Target, a DUF2622 domain-containing protein from an unclassified Cupriavidus: MQYLVRVTIHNGTGEEYAALHKQMEAISFHRYVRDGSTGKYSVLPDATYIGERAEDGGSIRDAVSRIAATCAPAKAAPEVFVTLSSGTWWSGLRQAA

Starting antibody Fv, numbered sequentially along its heavy (H:) and light (L:) chains: VH: EVQLVESGGGLVQPGGSLRLSCAASEFTVSSYYMSWVRQAPGKGLEWVSVILRSGSTHYADSVKGRFTISRDSSKNTLYLQMNSLRAEDTAVYYCARLNSSESLEYWGQGTLVTVSS VL: DIQMTQPPSPLFASVGDRVTITCRASQSVFDYLAWYQQKPGKAPKLLIYKADSLESGVPSRFSGSGSETEFTLTISSLQPDDFATYYCQQHLAYPLTFGQGTKVEIK

Predicted structure:
Amino acid sequence: MQYLVRVTIHNGTGEEYAALHKQMEAISFHRYVRDGSTGKYSVLPDATYIGERAEDGGSIRDAVSRIAATCAPAKAAPEVFVTLSSGTWWSGLRQAA
Amino acid sequence: EVQLVESGGGLVQPGGSLRLSCAASEFTVSSYYMSWVRQAPGKGLEWVSVILRSGSTHYADSVKGRFTISRDSSKNTLYLQMNSLRAEDTAVYYCARLNSSESLEYWGQGTLVTVSS
Amino acid sequence: DIQMTQPPSPLFASVGDRVTITCRASQSVFDYLAWYQQKPGKAPKLLIYKADSLESGVPSRFSGSGSETEFTLTISSLQPDDFATYYCQQHLAYPLTFGQGTKVEIK
């Protein structure tokens, strides 16, 4: 199933978010979307991920919450939002290099 | 019953190419995550590659850039194109179907690839 | 990459023994851990997924436990059919990784 995931690390640093992005990539969640018509990639807003995994959204939420907490152990509990994605539409996103 | 039948293994020289096939029955390959796993003689299991329902792919670092996983829905078949083969690629290659937890639920019988001068 | 470590092989046991095989992950995999059985010349067979979920058709003498980094496969009463090699595998993150295997041999 395709999911959209949004994470906030309260007062998160660039290093904490960089660690988060790396860990999310390892579980198949990317900060970019591919335009099917042009083949180009656009960068999603801060700590927004889209990806495909087979398990349910509750399992995804729990894994991401633990990952985000591990990336920022000195911070308050992270905010994590997970939703199924049946389609995507965007504007104003920067193209990936 | 779910069946996976690999074919295309054989003897090939280093630097050569080979394409493995995995014919599926009782399910549609494009509706499941499908994977290749290999086992060198007398050694353990090594994951090689996966193709997701969307067509997205992932590879082990040891094969990235040399191997390509693909599928053909009209033939209900999974493929592994192996280029620039090396001696360390010698193994039995299994295709497998992943379950909803991304565990390898169904396996084929395997096909042997031998890379030798 | 998440490394999976199993104890050195072989593990010697007799029919009727309670057999415990351990698996350790180099970082937390939560409960994303599977166990496979493989006999010589055969493909692996899934026994357990998600740490403790028994695959359909697998005898109830097999069970899994653990979470995070430490996992255990237990065979409550070893049968002659259970002499095989057992692999753990994390299924949280790519690359998917296996332990090196633990062979259960007759004592």

Every structure and effect described here was predicted, and none was measured.

## Mutant 1: L:Phe30

The first substitution was L:phenylalanine 30 to lysine, in CDR-L1, where the ring had rested against the target's helical residues Ala63, Arg66 and Ile67. The predicted effect was strongly negative, and the starting sequence remained the working design. No reliable binding pose emerged. Lysine probably gave up nonpolar packing while bringing a positive charge near target Arg66.

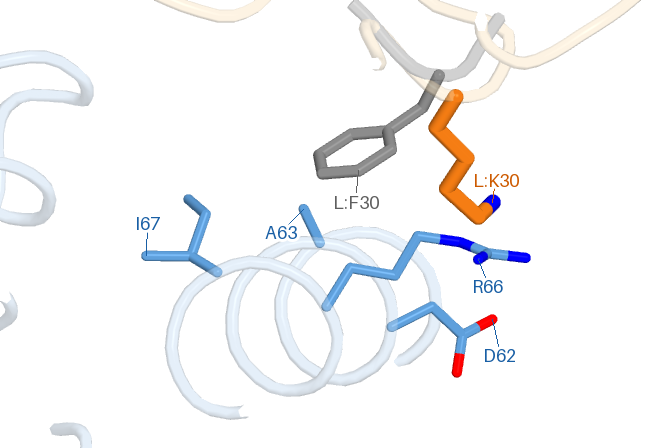
L:Phenylalanine 30 (gray) to lysine (orange), with target Asp62, Ala63, Arg66 and Ile67 (blue). In every panel, a dashed line is a polar contact in that particular model; the discussion ignores those that don't recur across predictions.

## Mutant 2: H:Tyr33

In CDR-H1, H:tyrosine 33 was changed to tryptophan. The tyrosine had lain against target Glu52, Arg53 and Ala54, hydrogen bonding to Glu52 and the backbone of the other two. The mutant ranked about level and was not kept. Tryptophan preserved the packing without those bonds, while contacts elsewhere were both gained and lost, suggesting that another aromatic ring could serve here.

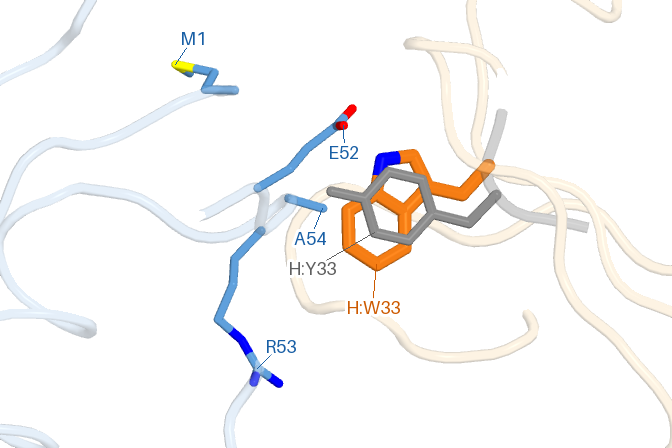
H:Tyrosine 33 to tryptophan, with target Glu52, Arg53 and Ala54.

## Mutant 3: L:Leu92

Changing L:leucine 92 to isoleucine altered a CDR-L3 residue that touched target Ile27 and hydrogen bonded through its backbone to target Arg53. The modelled interface deteriorated sharply, and the antibody could not be placed with confidence. Isoleucine branches closer to the backbone, which may have disturbed both interactions.

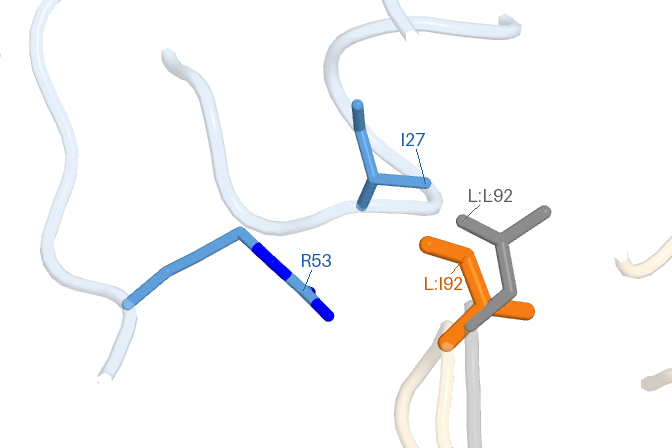
L:Leucine 92 to isoleucine, with target Ile27 and Arg53.

## Mutant 4: H:Glu102

The substitution of H:glutamate 102 to glutamine neutralized a CDR-H3 residue that contacted target Ala54, bonded to its backbone and lay near the like-charged Glu55. The predicted effect was neutral, so glutamate stayed. Glutamine retained the hydrogen bond but not the packing, and L:His91 lost its bond to target Arg53. These losses may have offset any relief from repulsion.

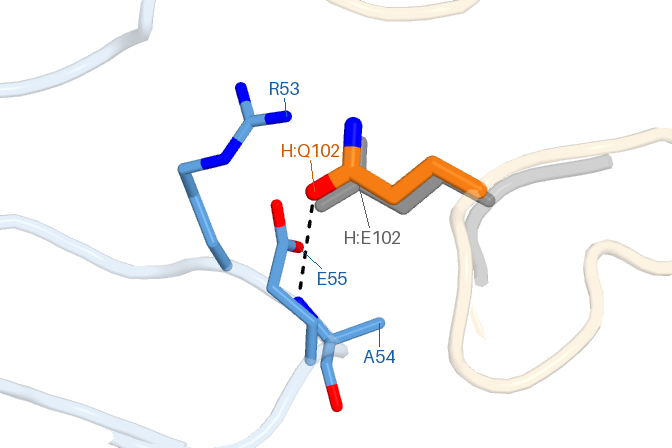
H:Glutamate 102 to glutamine, with target Arg53, Ala54 and Glu55.

## Mutant 5: L:Tyr32

Next came L:tyrosine 32 to serine, at a CDR-L1 position that leaned on target Glu55 and hydrogen bonded to it. This mutant ranked far lower and gave no dependable pose. Serine retained a hydroxyl, but was presumably too short to replace the ring's reach and surface.

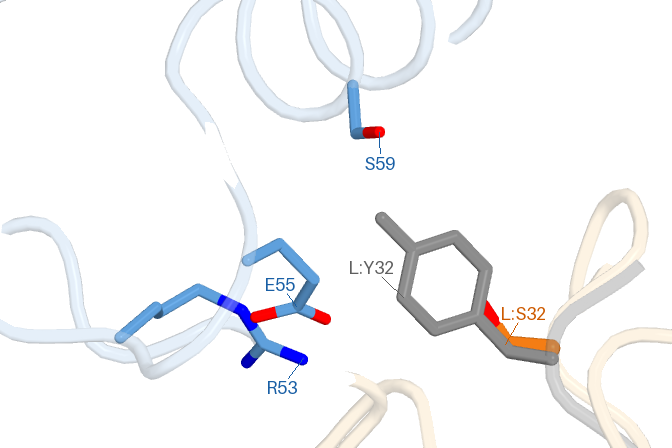
L:Tyrosine 32 to serine, with target Arg53, Glu55 and Ser59.

## Mutant 6: H:Tyr33

Changing H:tyrosine 33 to valine removed the ring that covered target Glu52, Arg53 and Ala54, along with its hydroxyl. The predicted effect was negative, and the pose was uncertain. Since tryptophan had been tolerated, the likelier cause was lost aromatic surface rather than lost hydrogen bonds.

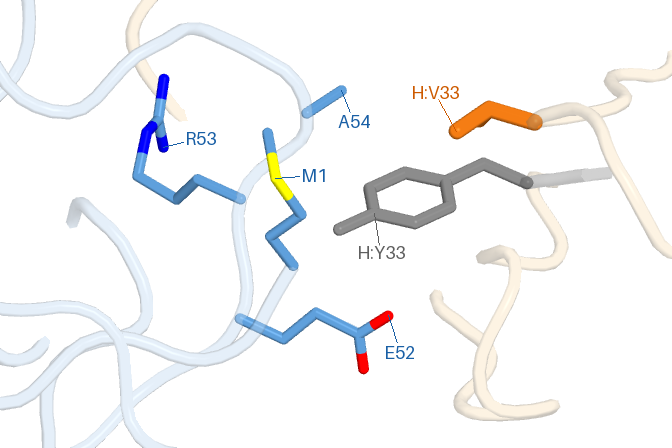
H:Tyrosine 33 to valine, with target Glu52, Arg53 and Ala54.

## Mutant 7: H:Leu52

In CDR-H2, H:leucine 52, which sat against target Glu52, was changed to isoleucine. The modelled interface deteriorated, leaving no trustworthy arrangement to inspect. With size and nonpolar character conserved, the altered branching was a plausible cause.

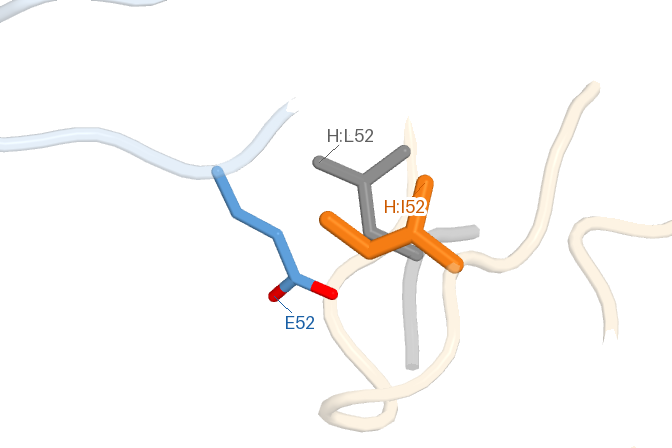
H:Leucine 52 to isoleucine, with target Glu52.

## Mutant 8: L:Phe30

The substitution of L:phenylalanine 30 to tryptophan enlarged the ring facing target Ala63, Arg66 and Ile67. It ranked much lower than the working design, and no convincing complex formed in the model. Together with the lysine result, this suggested that the helix required both nonpolar character and a particular size.

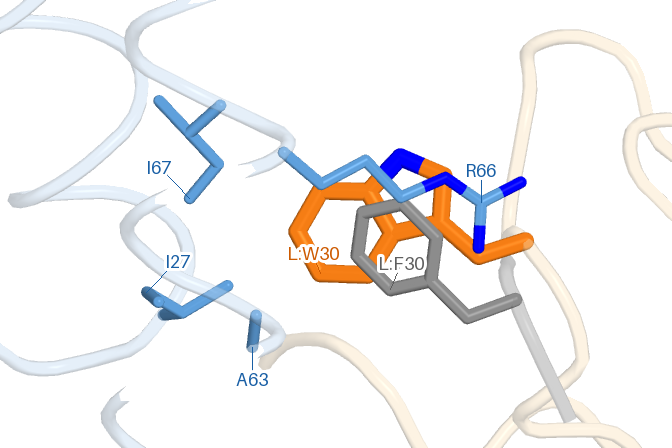
L:Phenylalanine 30 to tryptophan, with target Ile27, Ala63, Arg66 and Ile67.

## Mutant 9: H:Ser100

In CDR-H3, H:serine 100 was changed to asparagine. Its contact had been a backbone-to-backbone hydrogen bond with target Glu55. The ranking hardly moved, and serine was retained. The bond survived, probably because it required no side-chain atoms.

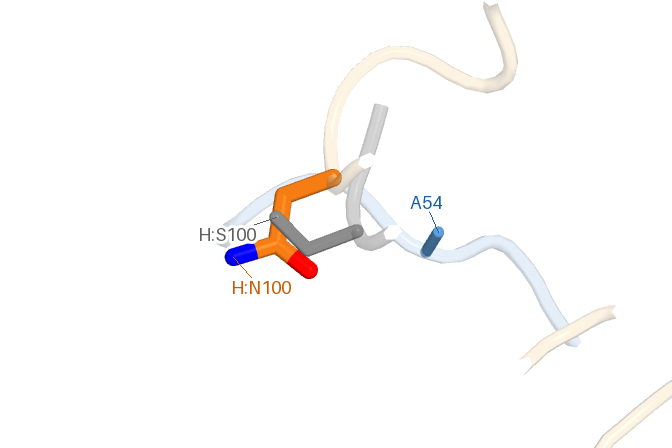
H:Serine 100 to asparagine, with target Ala54.

## Mutant 10: H:Ser100

Changing H:serine 100 to glutamate put a negative charge on the residue bonded to target Glu55. The predicted effect was negligible, and the substitution was set aside. That backbone bond persisted, although the one from L:His91 to target Arg53 disappeared. The new carboxylate presumably avoided the target's acidic side chain.

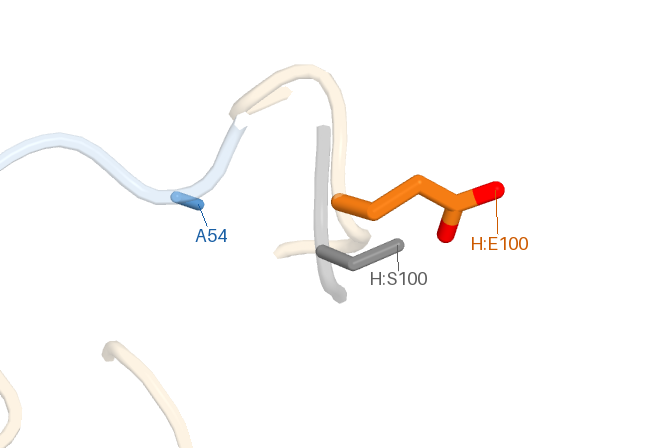
H:Serine 100 to glutamate, with target Ala54.

## Mutant 11: H:Leu52

The substitution of H:leucine 52 to phenylalanine introduced a ring where leucine had met target Glu52. The modelled interface improved, and this mutant became the working design. Phenylalanine kept that contact and also reached target Ser28, though L:His91 lost its backbone bond to target Arg53. A flat ring apparently fitted this surface better than either branched aliphatic side chain.

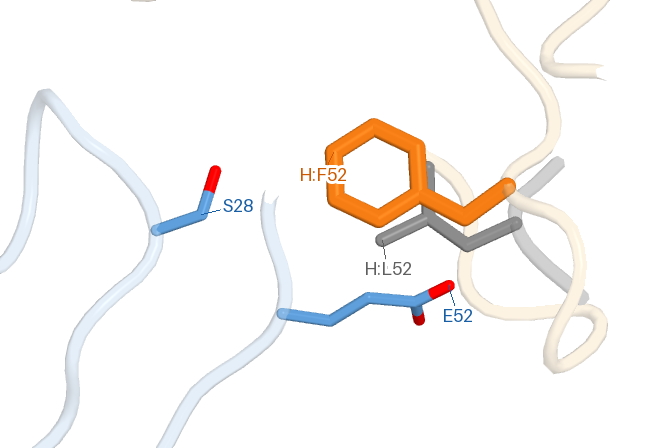
H:Leucine 52 to phenylalanine, with target Ser28 and Glu52.

## Mutant 12: H:Ser54

Nearby in CDR-H2, H:serine 54 was changed to tryptophan. Serine had hydrogen bonded to target Glu52 through both backbone and hydroxyl. A large negative effect was predicted, with no well-defined pose. The indole probably crowded a tight polar site while removing the hydroxyl's bond.

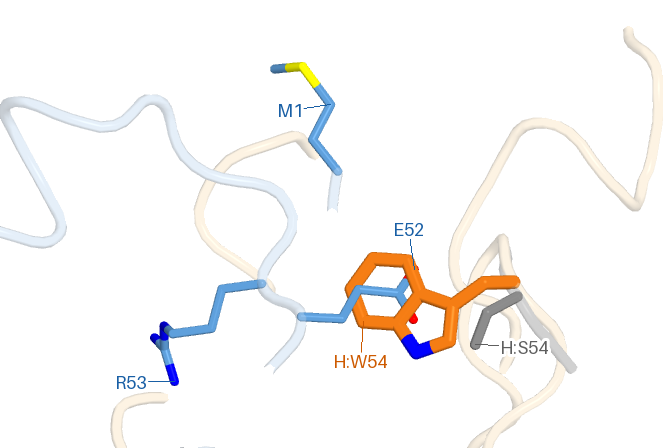
H:Serine 54 to tryptophan, overlaid on the earlier design's pose, with target Met1, Glu52 and Arg53.

## Mutant 13: H:Ser100

Changing H:serine 100 to lysine placed a positive charge at the backbone contact with target Glu55. The mutant ranked alongside the working design and was not adopted. The bond again remained, suggesting that side-chain charge mattered little here.

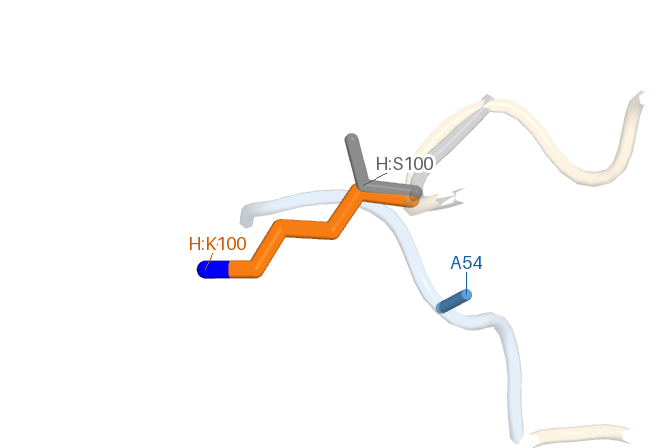
H:Serine 100 to lysine, with target Ala54.

## Mutant 14: H:Tyr33

The substitution of H:tyrosine 33 to phenylalanine deleted the hydroxyl that bonded to target Glu52 and the backbone of Arg53 and Ala54. The predicted effect was positive, and H:Phe33 joined H:Phe52 in the working design. The ring still covered all three residues. Burying a hydroxyl costs it its interactions with water, and its bonds here may not have repaid that cost.

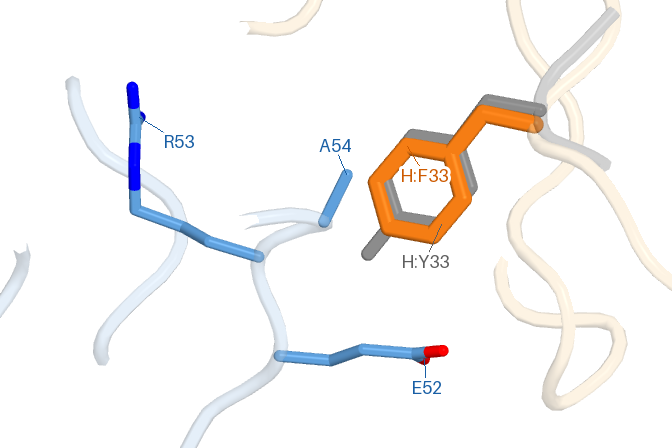
H:Tyrosine 33 to phenylalanine, with target Glu52, Arg53 and Ala54.

## Mutant 15: H:His58

In CDR-H2, H:histidine 58 was changed to asparagine. Originally hydrogen bonded to target Ser28, the histidine by now only grazed Ser28 and His30. This mutant ranked higher and was carried forward. Asparagine made no persistent target contact, and H:Phe52 lost its packing against target Ser28, so the contacts did not explain the gain.

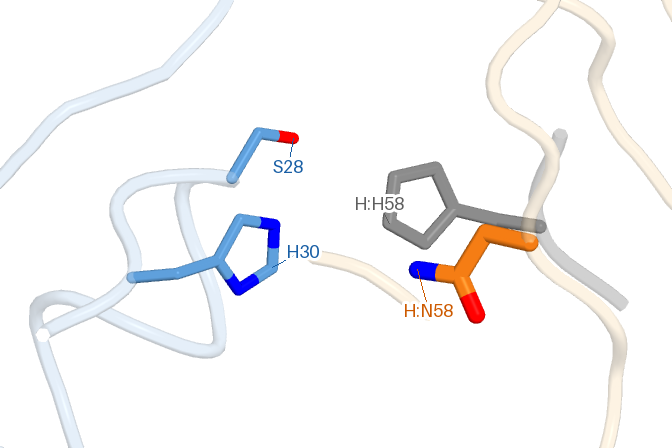
H:Histidine 58 to asparagine, with target Ser28 and His30.

## Mutant 16: L:His91

Changing L:histidine 91 to phenylalanine replaced a CDR-L3 residue in marginal contact with target Arg53. The modelled interface deteriorated, so histidine stayed. The new residue's backbone bonded to Arg53, and L:Phe30 and L:Tyr32 gained contact with target Ala63, but H:Ser100 lost its bond to target Glu55. The larger ring may have shifted the fit at the heavy chain's expense.

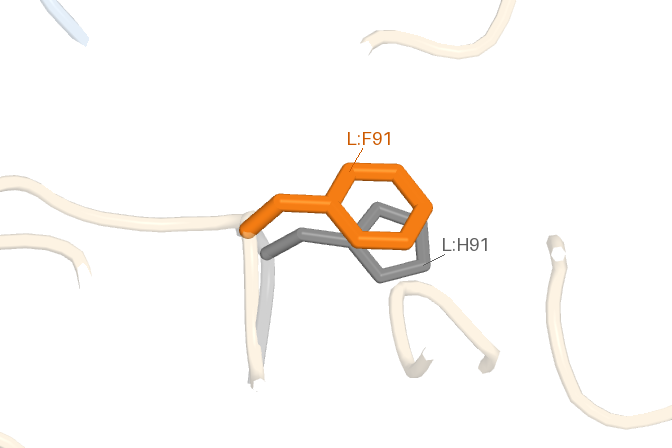
L:Histidine 91 to phenylalanine, with no target residue near enough to draw.

## Mutant 17: H:Arg53

In CDR-H2, H:arginine 53, whose backbone hydrogen bonded to target Glu52, was changed to lysine. No appreciable effect was predicted, and arginine was kept. The bond persisted, and L:Tyr32 gained contact with target Ala63. Conserving both charge and backbone contact probably left little to distinguish them.

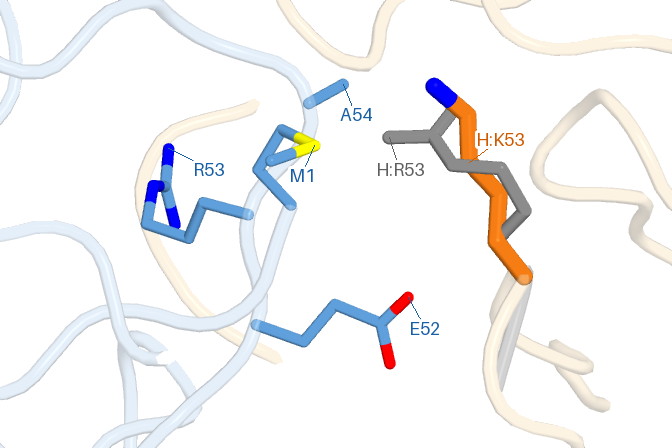
H:Arginine 53 to lysine, with target Met1, Glu52, Arg53 and Ala54.

## What the predictions favored

The best design was mutant 15, which ranked far higher than the start. It combined H:leucine 52 to phenylalanine, H:tyrosine 33 to phenylalanine and H:histidine 58 to asparagine.

Final sequence: VH: EVQLVESGGGLVQPGGSLRLSCAASEFTVSSYFMSWVRQAPGKGLEWVSVIFRSGSTNYADSVKGRFTISRDSSKNTLYLQMNSLRAEDTAVYYCARLNSSESLEYWGQGTLVTVSS VL: DIQMTQPPSPLFASVGDRVTITCRASQSVFDYLAWYQQKPGKAPKLLIYKADSLESGVPSRFSGSGSETEFTLTISSLQPDDFATYYCQQHLAYPLTFGQGTKVEIK

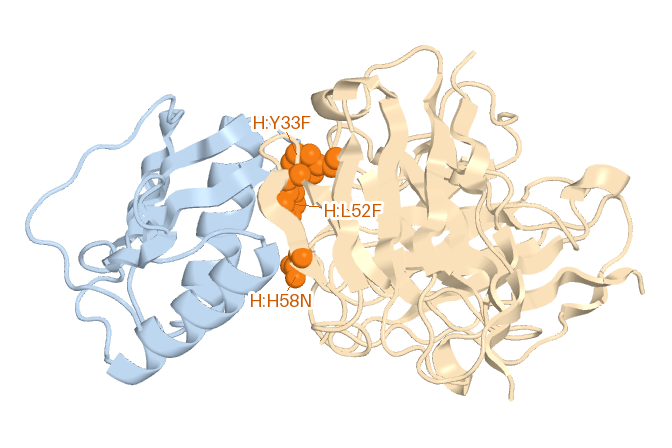
The final complex, with the target pale blue, the binder pale orange and the substituted side chains as orange spheres.

On the heavy chain, the predictions favored phenylalanine at H:33 and H:52 against the target segment from Glu52 to Ala54, with the small H:Ser54 hydrogen bonding to Glu52. Asparagine was preferred to histidine at H:58 for unclear reasons. H:100, which engaged the target through its backbone, accepted neutral, acidic and basic side chains, while H:53 and H:102 tolerated conservative substitutions.

On the light chain, they favored L:Phe30 against the target helix at Arg66 and Ile67, L:Tyr32 reaching target Glu55, and L:Leu92 against target Ile27. The salt bridge from L:Glu68 to target Arg66 and the contacts of L:Ala93 and L:Tyr94 with target Ala26 completed the modelled interface, but were not tested by substitution.

For predicted binding, the changes to avoid were lysine at L:30, small residues replacing the rings at H:33 or L:32, isoleucine at H:52 or L:92, and larger aromatics at L:30, L:91 or H:54.